A tryptophan sits on a helix of the target, among leucines, isoleucines and a few charged side chains, with proline-rich loops nearby. This is the site for a 65-residue minibinder against a 2EXR domain-containing protein from Leotiomycetes. All the structures and binding effects here are computed predictions, however believable, and none has been measured.

The target sequence, which may be one domain of the protein: MSTLSTFHVFPTLPVEIRLKIWSLLLLIPRTVVCTQNVLTDAAPRVIKVWETDTPSPPLLHVNRESRYEALAIYAPYFATPSSQRPIYLSLSQDAVRFKDSILPYIPDAPLHEIQHMVTDTKDCAYFGYYHMGTLKKMKSLRELEIYAERGSVYGGGDADRFINLLVAEFEDAMETDPGWECPKIRIIDAQTEKDLRFIEGGAKIPGWVPETVFHEYDDDY

The starting binder: MSEELIDLIFGFIMEIIKAMRPFISEETYQRLVEAWSRRWREAKRKGMSEEELDEFLRELAEILR

Computed backbone of the complex, before any changes:
């Protein structure tokens, strides 16, 4: 008696225990790094596809029962007509990571459904100018982590100038669009991984206002 | 939980771990097996509550992260 194909003990294992086992083994929050790459076989056309080196959840591949349970919480994203290999995400628990340069190209479904995003920027002084519009379209976004390269600076004090400009751009965006539910934002030094700034954002409380008239901007802001 | 149920649960979990092996690193596999073996020895010695099962499954999920 006993084979691996059906887990032959299923009739004797209570179904609620089996489902508990599947569901708890699927509670694996990940950071899924998504990249946009050029499809090499499409020359001379330049066709970009979405890819990840982050492994798929293993339970999607084990057997029919595990795949069935995994698909209750993982959904396919980023498939295109040119590439039908999806990236499986559980957006209620996973963070998705992008370089800032590809943020404008995020398809509508993940754009509206991502709750936790991590992004990398080499150009934090212009991050808000280029990407605030995209962030405002991310209607489910609750948490944003920005790994910022502080760039080459010509003095220790000037290292924070560009971070302060980025903070000011978020504050201005909240003030000029009070209906926007700005996510909680952590700005993180890409080299040291230390938190540099935190923007509470998020749920607006009745009567809440940003600091409105005077914020301690550097004179060279 | 009865001894028989505990045996079925651990057997089921080990079959899942073995079936995952082609899809995970060998380091991850070894960590899963080590966690399973430690929890199995404890369960055989003193039994296992539902809360302890939840803790075990969360430990395995953390290894799979």
């Amino acid at each position: 008696m006993s084979t691996l194909s059906t887990f032959h003990v299923f009739p004797t294992l209570p179904v609620e225990i089996r489902l508990k086992i599947w569901s708890l083994l699927l509670l694996i929050p990940r950071t899924v790094v998504c990249t946009q790459n050029v499809l090499t076989d499409a020359a001379p056309r330049v066709i970009k596809v979405w890819e990840t080196d982050t492994p798929s959840p293993p339970l999607l591949h084990v057997n029919r029962e595990s795949r069935y349970e995994a698909l209750a919480i993982y959904a396919p994203y980023f498939a295109t007509p040119s590439s039908q290999r999806p990236i499986y995400l559980s957006l209620s628990q996973d963070a998705v990571r992008f370089k800032d340069s590809i943020l404008p190209y995020i398809p509508d479904a993940p754009l509206h459904e991502i709750q936790h995003m991590v992004t990398d920027t080499k150009d934090c002084a212009y991050f808000g100018y280029y990407h605030m519009g995209t962030l405002k379209k991310m209607k489910s976004l609750r948490e944003l982590e920005i790994y910022a390269e502080r760039g080459s600076v010509y003095g220790g004090g000037d290292a924070d100038r560009f971070i302060n400009l980025l903070v000011a751009e978020f504050e201005d965006a909240m003030e000029t669009d009070p209906g926007w539910e700005c996510p909680k934002i952590r700005i993180i030094d890409a080299q040291t991984e230390k938190d540099l700034r935190f923007i509470e954002g998020g749920a607006k409380i009745p009567g809440w206002v940003p600091e409105t008239v005077f914020h301690e901007y550097d004179d060279d802001y | 939980m009865s001894e028989e149920l505990i045996d079925l649960i651990f057997g089921f979990i080990m079959e899942i771990i073995k079936a995952m092996r082609p899809f995970i690193s060998e380091e991850t596999y070894q960590r899963l097996v080590e966690a399973w073996s430690r929890r199995w020895r404890e369960a055989k010695r003193k039994g296992m509550s539902e809360e302890e099962l939840d803790e075990f499954l969360r430990e395995l999920a953390e290894i799979l992260r």

The binder meets the site mainly with its first and third helices. Each candidate carries one mutation and is compared with the parent sequence, the best design up to that point.

What does E15R do on the binder's first helix? It makes binding less likely, by the model. The glutamate lies against the target's F7, whereas the arginine gives up that contact and hydrogen-bonds to the backbone of the target's T6. The new bond apparently does not make up for the lost packing or the reversed charge.

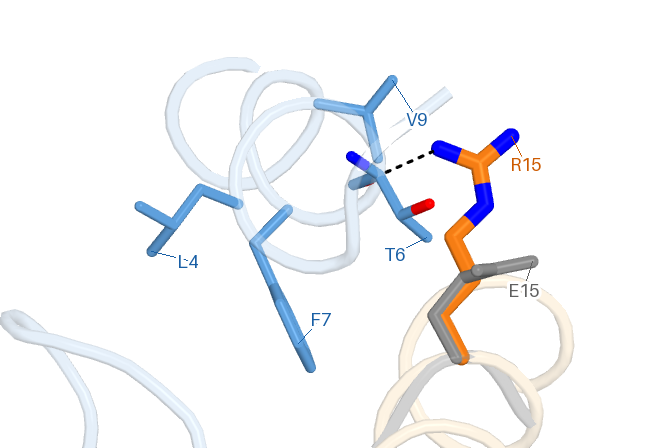
E15R near the target's T6, F7 and V9, with the old side chain in gray, the new one in orange and target residues in blue. Here and below, any dashes link polar atoms that lie close in one sampled model; the discussion ignores those that don't recur across predictions.

How does D54L fare on the third helix? Predicted binding stays about the same, so the parent sequence stands. The aspartate forms a salt bridge with the target's K20 and touches its L24, while the leucine only grazes both. That this costs so little suggests the aspartate's bridge is worth little.

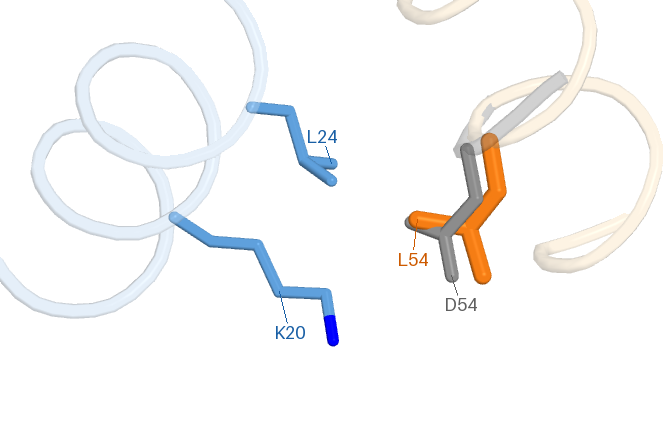
D54L beside the target's K20 and L24.

What about I16T, in the first helix? The model finds this candidate more likely to bind, and it becomes the parent sequence. The isoleucine contacts the target's F7, W22 and L25; the threonine keeps W22 and trades the others for V62. A smaller branched side chain may settle more comfortably here, even though the binder's L5 and I13 each lose a contact.

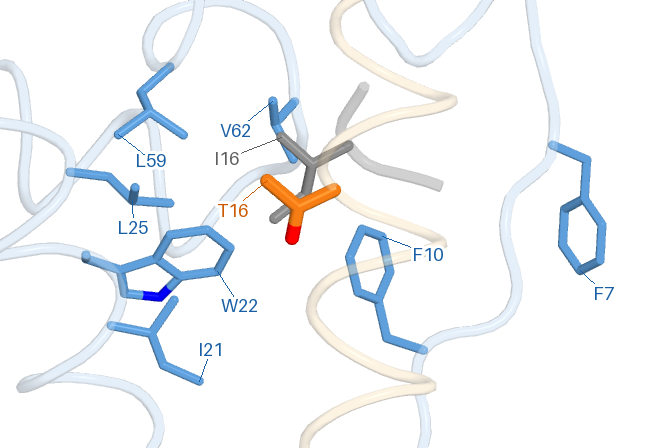
I16T among target residues including F7, W22, L25 and V62.

Where does D54E lead? Binding becomes more likely in the model, and the mutation joins I16T in the parent sequence. The glutamate keeps the salt bridge to the target's K20 and also rests against K20 and L24. Its extra methylene probably lets it supply charge and packing together.

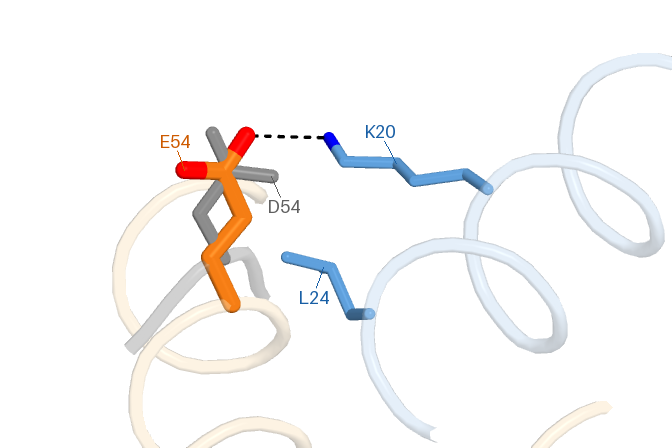
D54E with the target's K20 and L24.

What happens with I13T, back on the first helix? The prediction hardly moves, and the mutation is not kept. The isoleucine only brushes the target's I21, and the threonine sits more fully against it. Meanwhile, the binder's T16 and L57 lose their contacts with the target's V62 and L25, respectively, which may cancel any gain.

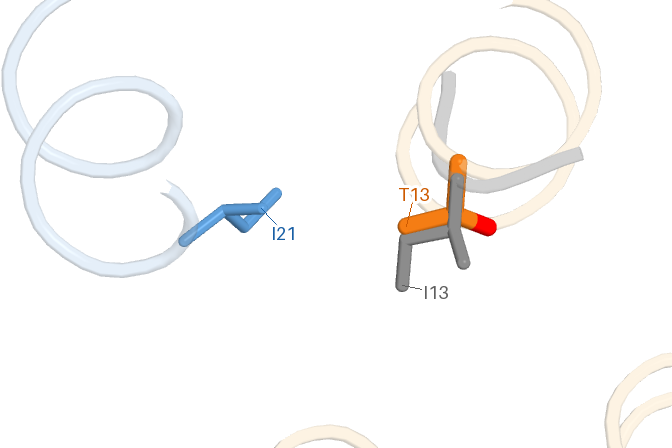
I13T next to the target's I21.

How does the third helix respond to A61V? This candidate is less likely to bind, by the model. Alanine and valine both contact the target's L25 and I28, but the binder's R65 loses its hydrogen bond to the backbone of the target's P29. The added bulk may nudge the binder's tail out of position.

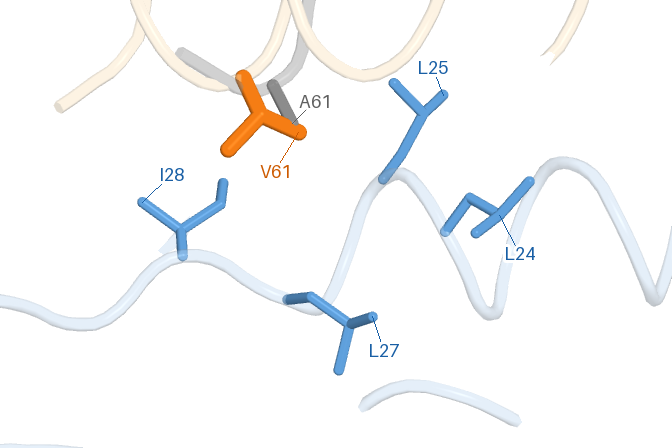
A61V facing the target's L24, L25, L27 and I28.

What comes of L8A, early in the first helix? The modelled likelihood of binding falls. The leucine only skims the target's P11 and L13, while the alanine makes firmer contact with L13, so the contacts do not explain the result.

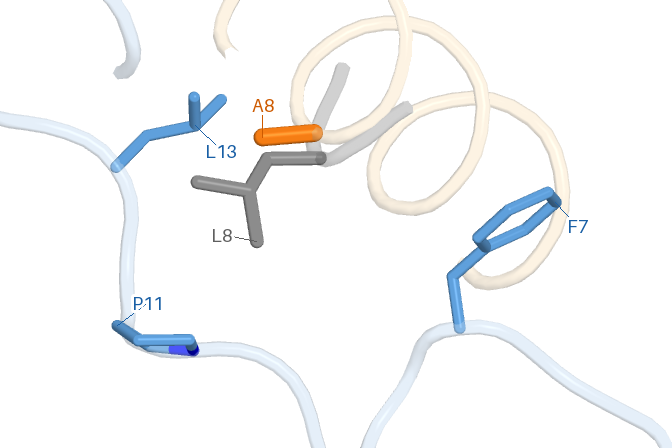
L8A near the target's F7, P11 and L13.

And I9S, one residue along? The model sees no real difference, and the parent sequence is unchanged. The isoleucine nestles against the target's L13 and I17, which the serine scarcely reaches. New contacts from the binder's L5 to the target's P14, and from its L64 to the target's I28, may compensate.

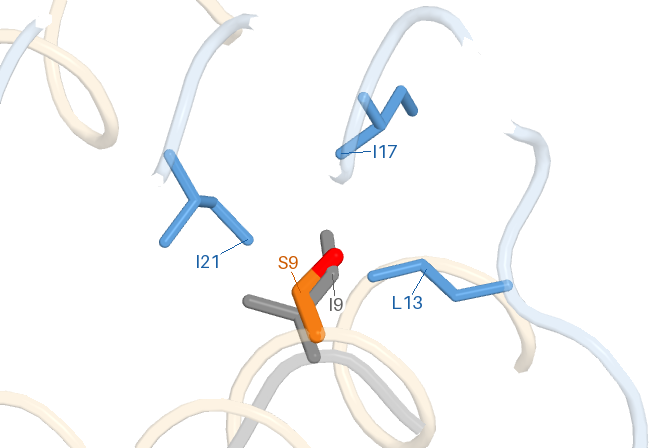
I9S with the target's L13, I17 and I21.

What is the effect of A61M? By the model, binding becomes far less likely. The alanine fits against the target's L25 and I28, but with methionine the binder cannot be placed reliably, so its contacts are unknown. Taken with the valine result, this suggests there is room for only a small side chain.

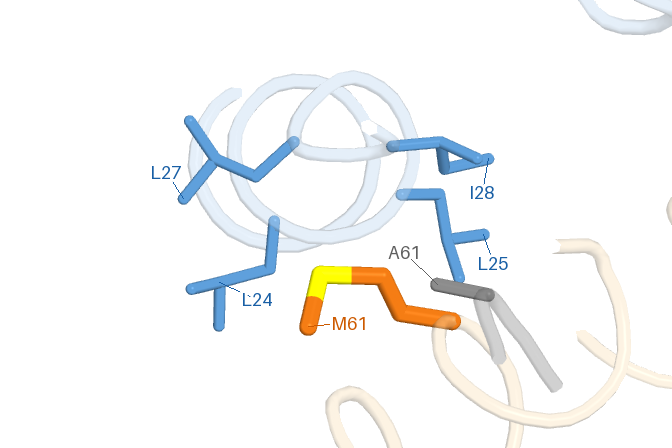
A61M and the target's L24, L25, L27 and I28.

How does E54K turn out? The predicted chance of binding drops sharply. The lysine still lies against the target's K20 and L24, but the salt bridge is gone and two positive charges are now neighbors. Since neutral leucine was tolerated in place of aspartate, repulsion probably adds to the cost of losing the bridge.

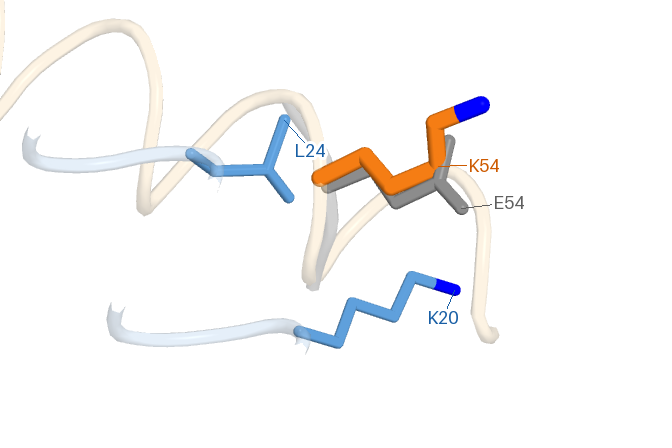
E54K alongside the target's K20 and L24.

What does the model make of I13Q? It rates this candidate much less likely to bind. Like the isoleucine, the glutamine makes only glancing contact with the target's I21, and it also brushes the target's L25. The contacts explain little, though a long polar side chain may suit this greasy spot less well than compact threonine does.

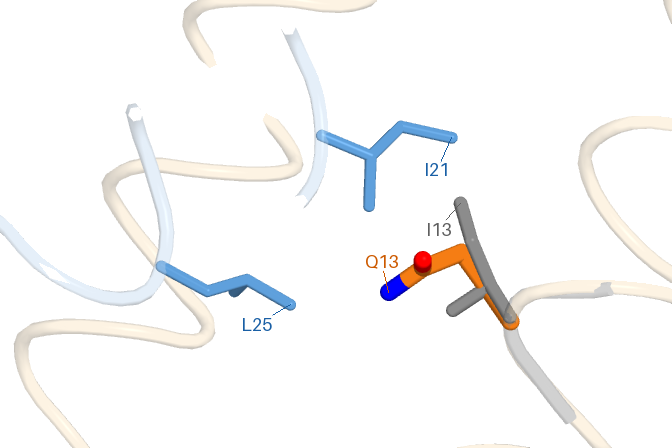
I13Q near the target's I21 and L25.

What follows from T16I, now that the binder carries E54? Binding is less likely, according to the model, so threonine stays. The isoleucine holds on to the target's W22 but exchanges V62 for L25. The same preference for threonine thus appears in two backgrounds.

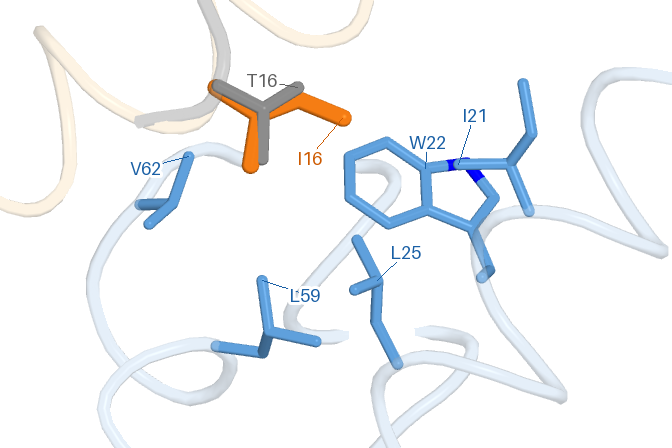
T16I among target residues including W22, L25 and V62.

How about F12M, in the middle of the first helix? This candidate comes out far less likely to bind in the model. The methionine meets the same target residues as the phenylalanine, namely L13, R18, I21 and W22, although the binder's A61 loses touch with the target's L25. A flexible chain probably cannot fill this pocket as a flat, rigid ring does.

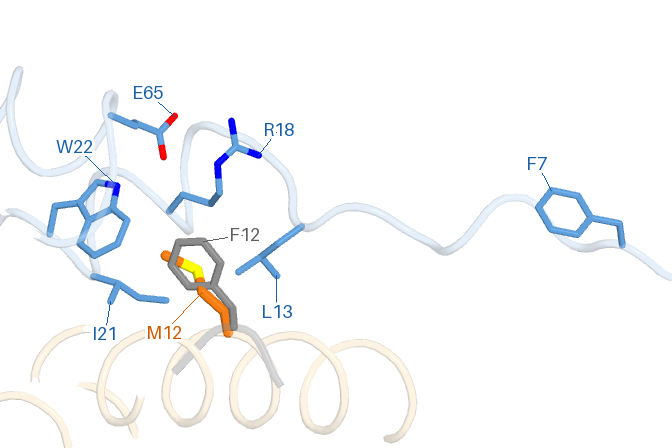
F12M surrounded by target residues including L13, R18, I21 and W22.

What does L8R do? The model makes binding more likely, and the arginine enters the parent sequence. Where the leucine only grazes the target's P11 and L13, the arginine lies along P11 and hydrogen-bonds to the backbone of the target's T12. Its length and polar tip appear to suit this loop. The binder's F12 and E15 also gain contact with the target's F10, and its A19 with the target's H8, while the third helix gives up a little packing.

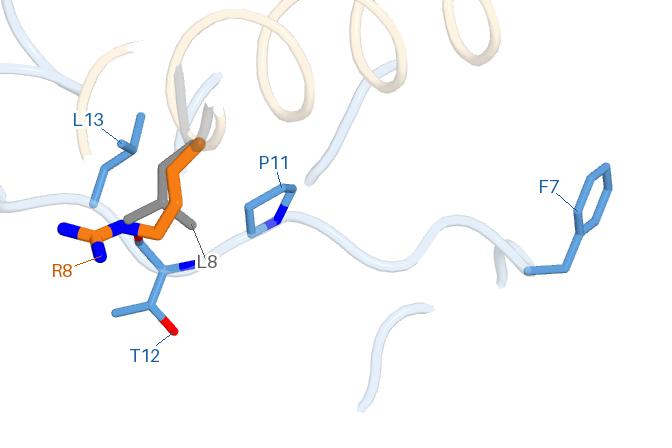
L8R with the target's F7, P11, T12 and L13.

What is the result of F12S? Predicted binding becomes far less likely. The phenylalanine contacts the target's F10, L13, R18, I21 and W22, whereas the serine keeps only F10, adding a hydrogen bond to its backbone. That bond seems a poor exchange for a filled pocket, and the binder's R8 and I9 also lose contacts.

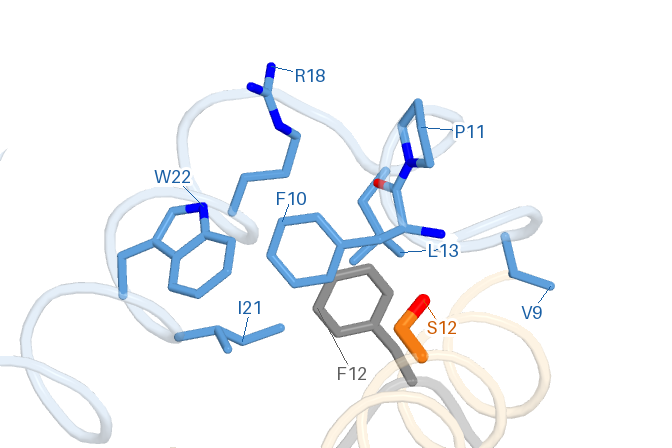
F12S with target residues including F10, L13, R18, I21 and W22.

The best design overall is L8R/I16T/D54E. By the model, it is far more likely to bind than the starting binder, and its interface is predicted with confidence.

Its sequence: MSEELIDRIFGFIMETIKAMRPFISEETYQRLVEAWSRRWREAKRKGMSEEELEEFLRELAEILR

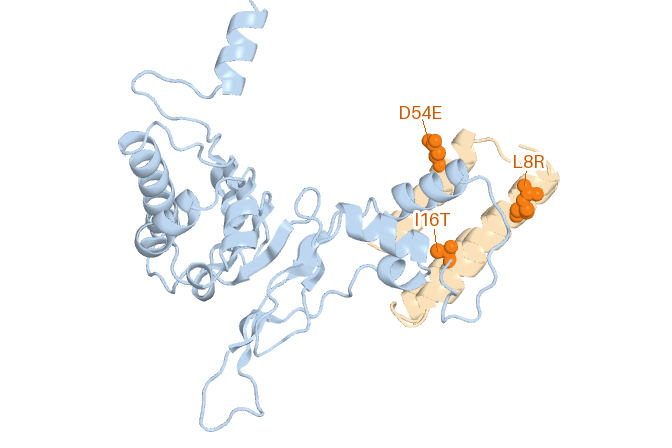
The final complex, with the target in pale blue, the binder in pale orange and the side chains that differ from the start as orange spheres.

So what does this target want? The predictions favor phenylalanine at binder position 12, set among the target's F10, L13, R18, I21 and W22, with a compact threonine at position 16 against the target's W22 and V62. They favor arginine at position 8, reaching the backbone of the target's T12, and glutamate at position 54, paired with the target's K20. Glutamate is also preferred to arginine at position 15, where it hydrogen-bonds to the target's H8 in the final design. The binder's L57, L60 and L64 cover the target's hydrophobic stretch from I21 to I28, though they were never varied.

Binder positions 9 and 13 tolerate serine and threonine, respectively. The predictions argue most strongly against losing the ring at 12 or placing lysine at 54, glutamine at 13 or methionine at 61. They also disfavor alanine at 8 and even valine at 61, where alanine does best.